# Substitutions in a minibinder against a copper chaperone

The target is a copper chaperone from Alphaproteobacteria.

Target sequence: MLTLKVSGMSCGHCAQTVTKAVEALPSVERALVDLKEGQVTVEGDADESTVRQAIEDAGYEVQGRA

Starting binder: SPFASMSPDELTDAAIAGMRRLRRMVDRARERGEVSPEMREAVRAIRESLDRLAQDPDWREPARRRLAQIEKWVALLEQ

Here is the predicted structure of the unmutated complex.
């Protein structure tokens, strides 16, 4: 289980976009976005660099592990 | 256009897939120093889909963030 700090998620549809982008990855079972904490928790076997890239392609910035 | 009848969810899914393909094309263009016709078409298609998504006030912010990312990539290639 991987938890990342993500900046720029200002609304529920931002969270939905990030969820969809991360869950589109083949090794991801589930992505959970916490808007208040600015965190994305990823279940599955996806590596951190692949998850970071998916979030950044969606237009958000990964600050690091939470 | 193929995007005229798509819902916001469909536009979001299409844009997610499109941005991943476009990122790979941008990486290749930077290695080779040239922009392919396929990349130009991908940029045009993705811009159209995101412009439509941005017309929905609920989806405007996510769509605008992706448009800004595309413009950053394009700017890197025009130097």
């Amino acid at each position: 289980m991987l938890t990342l700090k993500v900046s720029g998620m200002s609304c529920g549809h931002c969270a939905q976009t990030v969820t969809k982008a991360v869950e589109a990855l083949p090794s991801v079972e589930r992505a959970l976005v916490d808007l208040k904490e600015g965190q994305v928790t990823v279940e599955g076997d996806a590596d951190e660099s692949t998850v970071r890239q998916a979030i950044e392609d969606a237009g958000y910035e990964v600050q690091g592990r939470a | 256009s193929p995007f005229a009848s798509m819902s916001p969810d469909e536009l979001t899914d299409a844009a997610i897939a499109g941005m991943r393909r476009l990122r790979r094309m941008v990486d290749r263009a930077r290695e080779r120093g040239e922009v392919s016709p396929e990349m130009r078409e991908a940029v045009r298609a993705i811009r159209e889909s995101l412009d439509r998504l941005a017309q929905d006030p609920d989806w405007r912010e996510p769509a605008r963030r992706r448009l800004a990312q595309i413009e950053k990539w394009v700017a890197l290639l025009e130097q």

All structures and binding outcomes here are computed predictions, not measurements.

## 1. M19H and R65T

Together, M19H and R65T are predicted to impair binding severely. In the starting design, binder M19 on helix 1 rests against target D57, while R65 on helix 3 covers target G8, G59 and Y60 and hydrogen-bonds to both glycine backbones. The candidate cannot be placed reliably, and either substitution could be responsible.

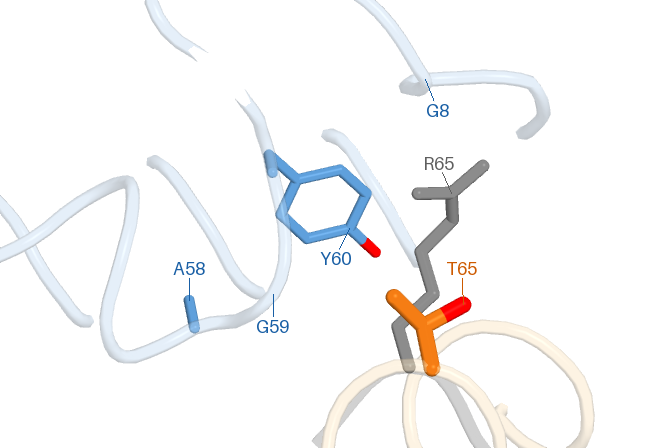
R65T overlaid on the earlier pose near target G8, G59 and Y60, with the old side chain gray, the new one orange and target residues blue. These views use one predicted model apiece and draw its polar contacts as dashes; a bond that most other predictions lack is treated as absent in the text.

## 2. I16W

With I16W, computed binding goes down sharply. Binder I16, on helix 1, sits against target K20 and A21, whereas the tryptophan version has no dependable bound structure. The space against this target helix is probably too tight for an indole ring.

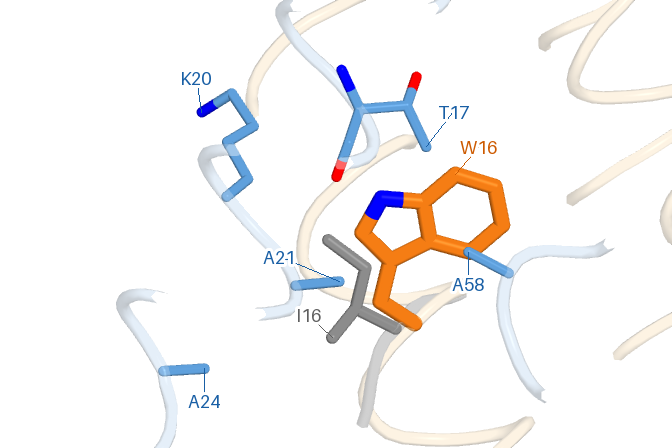
I16W overlaid on the earlier pose, beside target T17, K20 and A21.

## 3. I16W and D58Q

Pairing I16W with D58Q leaves predicted affinity far below the incumbent's. Binder D58, on helix 3, originally touches target H13 and forms a backbone hydrogen bond with it. No convincing complex emerges, but I16W alone already has that effect, so the glutamine's contribution is unknown.

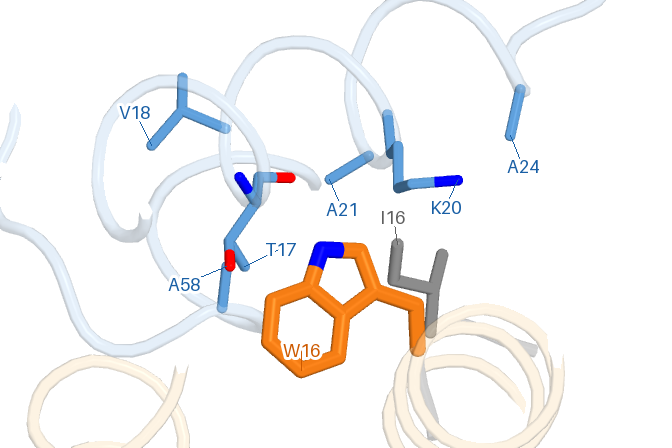
I16W from this pair, superimposed on the earlier pose near target K20, A21 and A24.

## 4. I70L

I70L makes the design much less likely to bind, by the model. Binder I70, on helix 3, has no lasting contact with the target, yet the leucine version has no reliable placement. Contacts do not explain this; the different branching may disturb the binder's own packing.

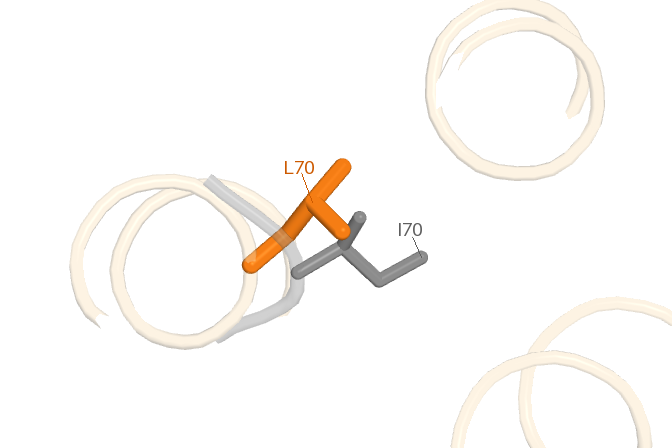
I70L, with no target residue near enough to draw.

## 5. D27E

D27E is predicted to improve binding and is carried forward. This helix 1 substitution keeps the negative charge and adds a methylene group. Neither side chain steadily touches the target, so the gain has no evident source at the interface.

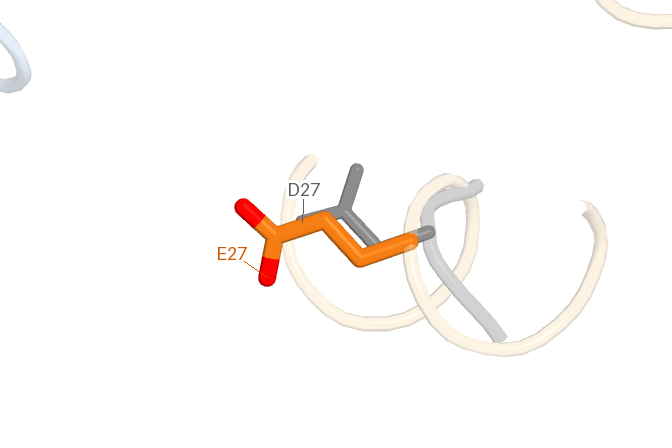
D27E, with no target residue within drawing range.

## 6. S49I and Q55E

With S49I and Q55E, predicted affinity is much higher, and both join the incumbent. These helix 2 positions make no persistent target contact before or after. Elsewhere, binder R66 gains a hydrogen bond to target T17, and binder Q69 settles against target D57. An indirect adjustment of helix 3 is plausible, though neither substitution can be credited alone.

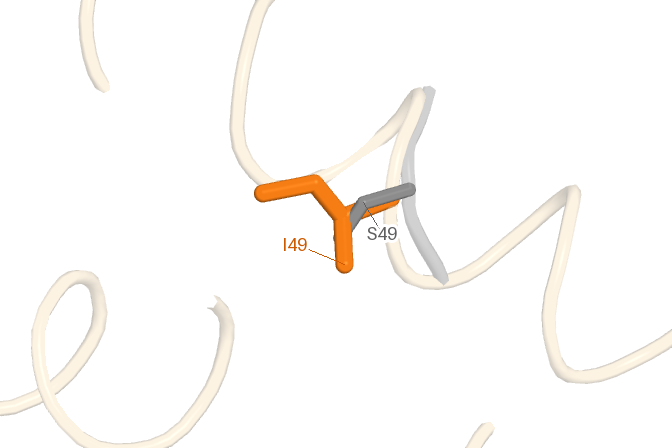
S49I, with no target residue close enough to appear.

## 7. M19Y

M19Y lowers predicted affinity. Tyrosine still meets target D57, as methionine does, but the binder shifts. Its I16 gains target A58 and its P62 gains target G59 and Y60, while target K20 loses a salt bridge with binder D9 and contact with T12 and I16. The rigid ring may lever helix 1 away from that lysine.

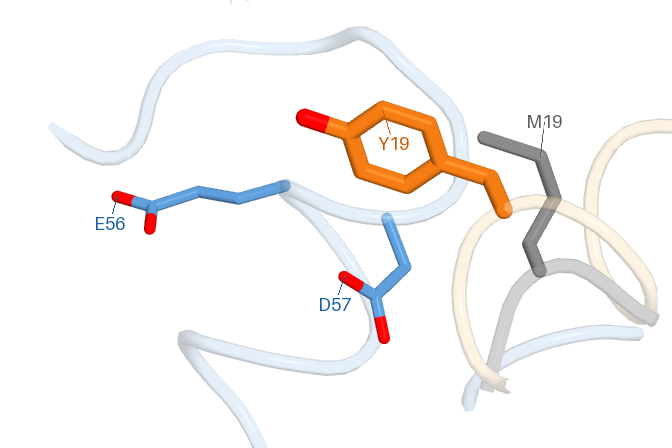
M19Y beside target E56 and D57.

## 8. I16Q and Q69H

Computed binding goes down with I16Q and Q69H. Binder Q16 keeps the isoleucine's contact with target A21 but loses K20. Binder H69 retains target D57, hydrogen-bonds to it, and reaches target E56 with packing and a backbone hydrogen bond. Meanwhile, the hydrogen bonds from binder D58 to target H13 and binder R66 to target T17 disappear. The new polar contacts apparently fail to offset the losses.

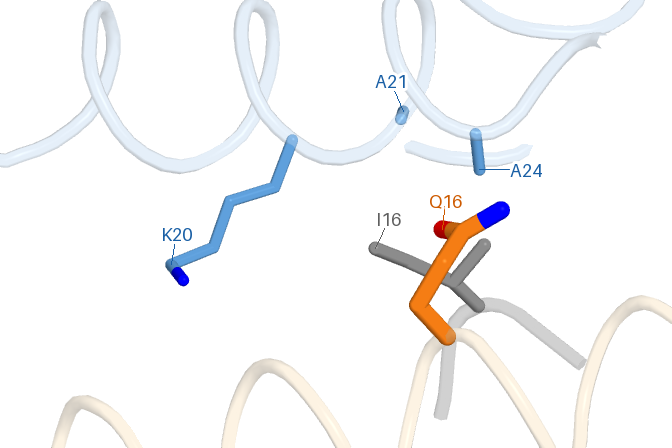
I16Q next to target K20, A21 and A24.

## 9. R23Q

The R23Q candidate is far less likely to bind, by the model. Binder R23, on helix 1, lies against target Q53 and D57, hydrogen-bonding to the first and forming a salt bridge with the second. With glutamine the bound arrangement becomes uncertain, suggesting that arginine's charge and reach anchor this edge.

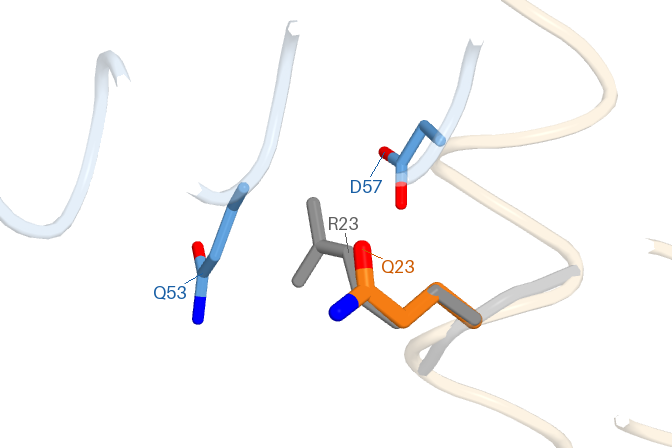
R23Q laid over the earlier pose, with target Q53 and D57.

## 10. D58G and R65S

Combining D58G with R65S is predicted to impair binding greatly. The incumbent uses D58 to hold target H13 and R65 to cover target G8, G59 and Y60; the candidate yields no trustworthy complex. Glycine may loosen helix 3 and serine may cover too little surface, but these effects cannot be separated.

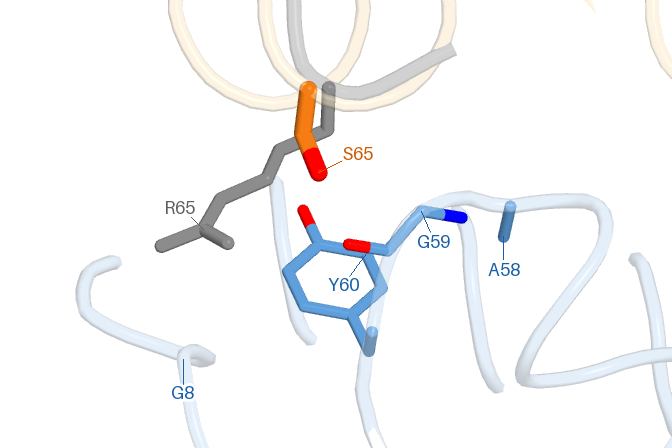
R65S superimposed on the earlier pose, facing target G8, G59 and Y60.

## 11. I16K

Predicted affinity is far lower with I16K. The isoleucine's fit against target K20 and A21 gives way to an unresolved binding arrangement. Lysine would bring positive charge beside target K20, at a spot that seems to prefer a compact hydrophobic side chain.

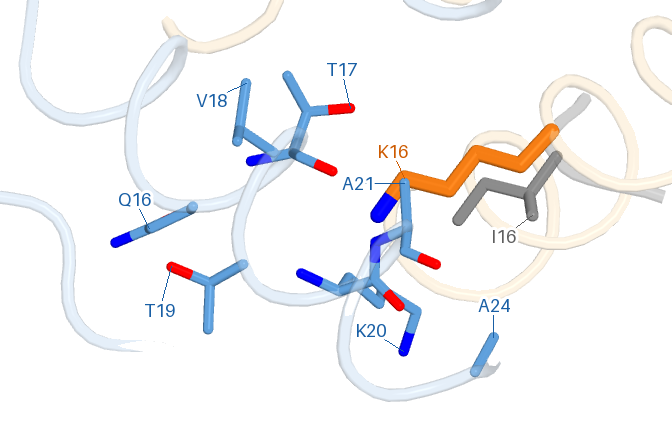
I16K placed on the earlier pose, alongside target T17, K20, A21 and A24.

## 12. R66M

Computed binding goes up with R66M, and this candidate becomes the incumbent. Binder R66, on helix 3, touches target A58 and hydrogen-bonds to target T17; methionine keeps only the A58 contact. A nonpolar chain may suit the alanine better, sparing the cost of partly burying a charge.

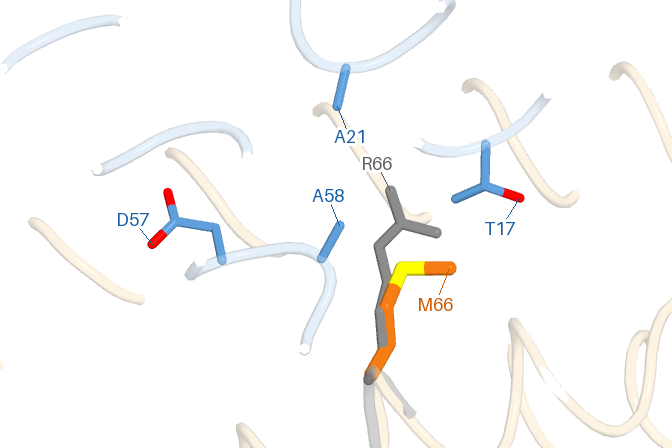
R66M among target T17, A21, D57 and A58.

## 13. E61Y

E61Y leaves predicted affinity about the same and is not kept. On binder helix 3, tyrosine preserves the glutamate's contact with target C14 and hydrogen-bonds to the backbone of target G8, which binder R65 releases. Binder P62 also trades target T17 for C11. Gains and losses appear to cancel.

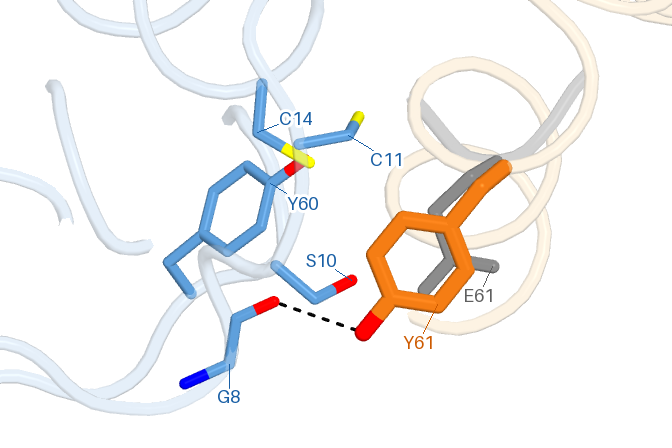
E61Y near target G8, C11 and C14.

## 14. D13W

With D13W, computed binding is essentially unchanged, and the incumbent stays. On helix 1, binder D13's salt bridge to target K20 is replaced by tryptophan lying against the same lysine. Lysine offers both a charged tip and a hydrocarbon stem, which may make these interactions comparable.

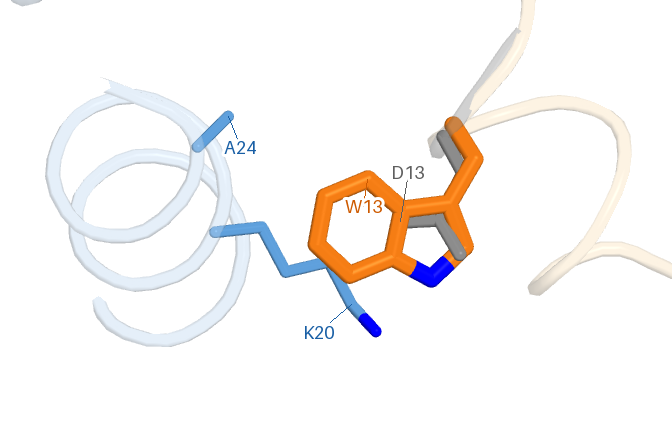
D13W with target K20 and A24.

## 15. R20Y and R65W

R20Y plus R65W gives much lower predicted affinity. Binder R20, on helix 1, grazes target A24, L25, P26 and D57, whereas tyrosine brushes only D57. Binder W65 keeps target G8 and Y60 but loses G59 and the arginine's backbone hydrogen bonds, while binder E61 gains a hydrogen bond to target S10. Reduced coverage at either position could account for the drop.

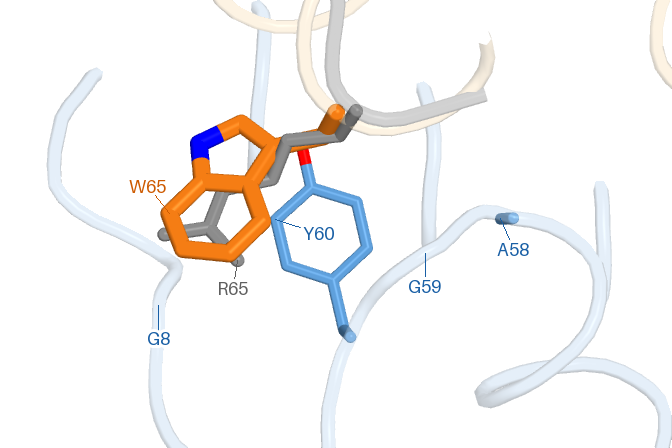
R65W beside target G8, G59 and Y60.

## 16. R65F

The R65F candidate is about as likely to bind as the incumbent, by the model, and is not adopted. Phenylalanine covers target G8, G59 and Y60 without arginine's hydrogen bonds, and binder E61 again bonds to target S10. Covering this loop surface may matter more than hydrogen-bonding to it from position 65.

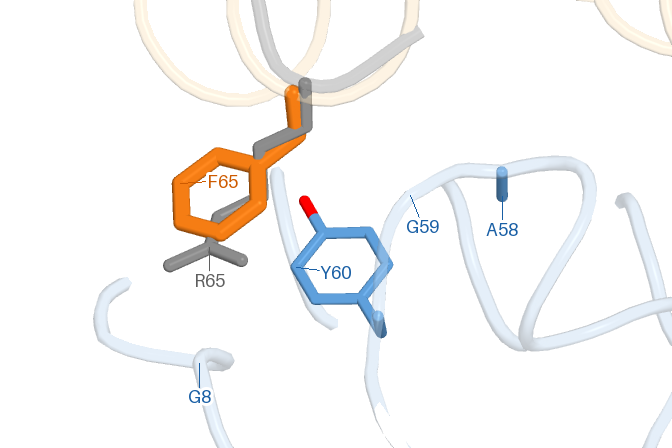
R65F facing target G8, A58, G59 and Y60.

## 17. T12Y and D58T

T12Y and D58T together send computed binding steeply down. On helix 1, binder Y12 keeps the threonine's contact with target K20, reaches target T17 and hydrogen-bonds to its backbone, but binder I16 loses K20. Binder T58 only skims target H13, without the former backbone hydrogen bond. Crowding by tyrosine, a looser hold on H13, or both may be responsible.

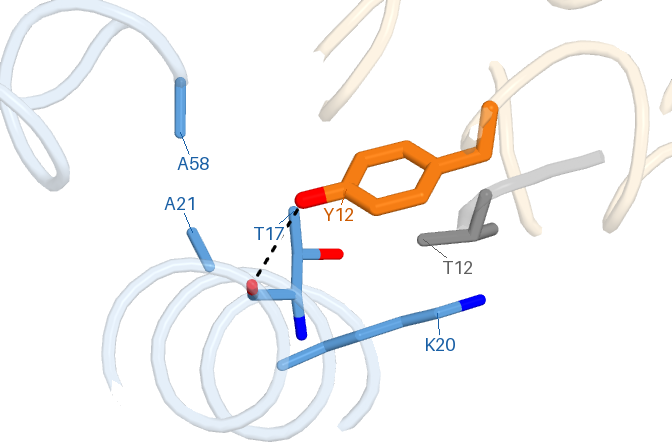
T12Y near target T17, K20 and A21.

## 18. D9R and R65V

Predicted affinity hardly moves with D9R and R65V, so neither is retained. Binder D9, on helix 1, lightly touches target Q16 and K20, and arginine puts a like charge near that lysine. Binder V65 keeps target G59 and Y60 but gives up G8 and the hydrogen bonds, while binder Q69 moves from target D57 to G59. Arginine at 65 again looks replaceable, although opposing effects could be hidden in the pair.

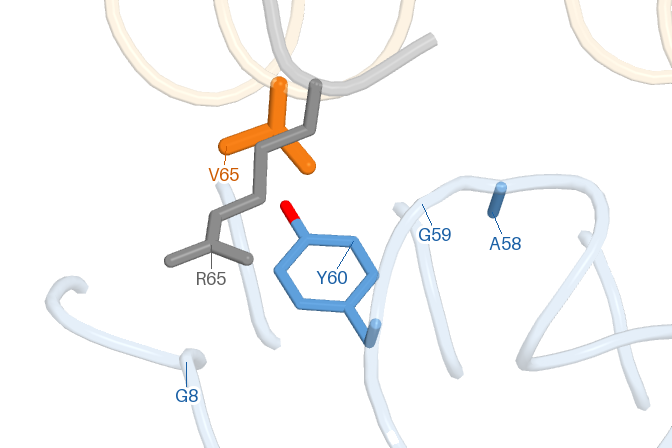
R65V with target G8, G59 and Y60.

## 19. Q69R

Q69R makes no appreciable difference to computed binding, and glutamine stays. On helix 3, binder Q69's contact with target D57 is exchanged for a hydrogen bond to the target's E56 backbone and a salt bridge with target E61. The cost of desolvating and ordering the arginine may offset these bonds.

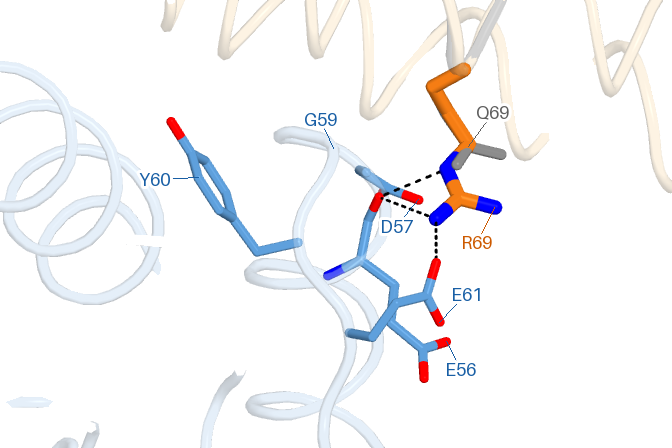
Q69R beside target E56, D57 and E61.

## The final design

The best design carries D27E, S49I, Q55E and R66M. Its predicted affinity is far higher than the starting design's, and its interface is modelled with confidence.

Final sequence: SPFASMSPDELTDAAIAGMRRLRRMVERARERGEVSPEMREAVRAIREILDRLAEDPDWREPARRMLAQIEKWVALLEQ

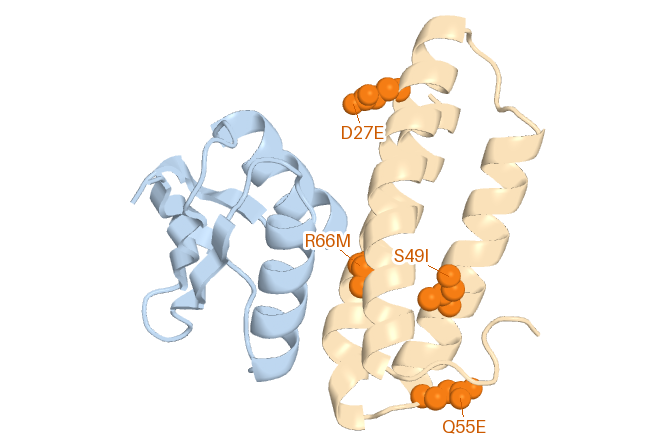
The whole final complex, with the target pale blue, the binder pale orange and the substituted side chains as orange spheres.

## What this target wants from a binder

The predictions favor an interface built on binder helices 1 and 3. Helix 1 does best with compact, hydrophobic I16 against target K20 and A21, flexible M19 against target D57, and long, positive R23 reaching target Q53 and D57. Binder T12 and D13 also meet target K20, with position 13 accepting either aspartate or tryptophan.

On helix 3, binder D58, W59, E61 and P62 cover the region around target H13 and C14, while Q69 and W73 meet target D57. Nonpolar methionine is preferred to arginine at binder position 66, against target A58. Position 65 tolerates arginine, phenylalanine and, in a paired substitution, valine, all of which cover target G59 and Y60.

The predictions argue against a bulky or positive residue at binder position 16, tyrosine at 19, glutamine at 23 and leucine at 70. Keeping D58 is prudent, though it is never changed alone. Extra hydrogen bonds do not reliably raise predicted affinity, and positions away from the interface deserve attention, since most of the retained substitutions make no steady contact with the target.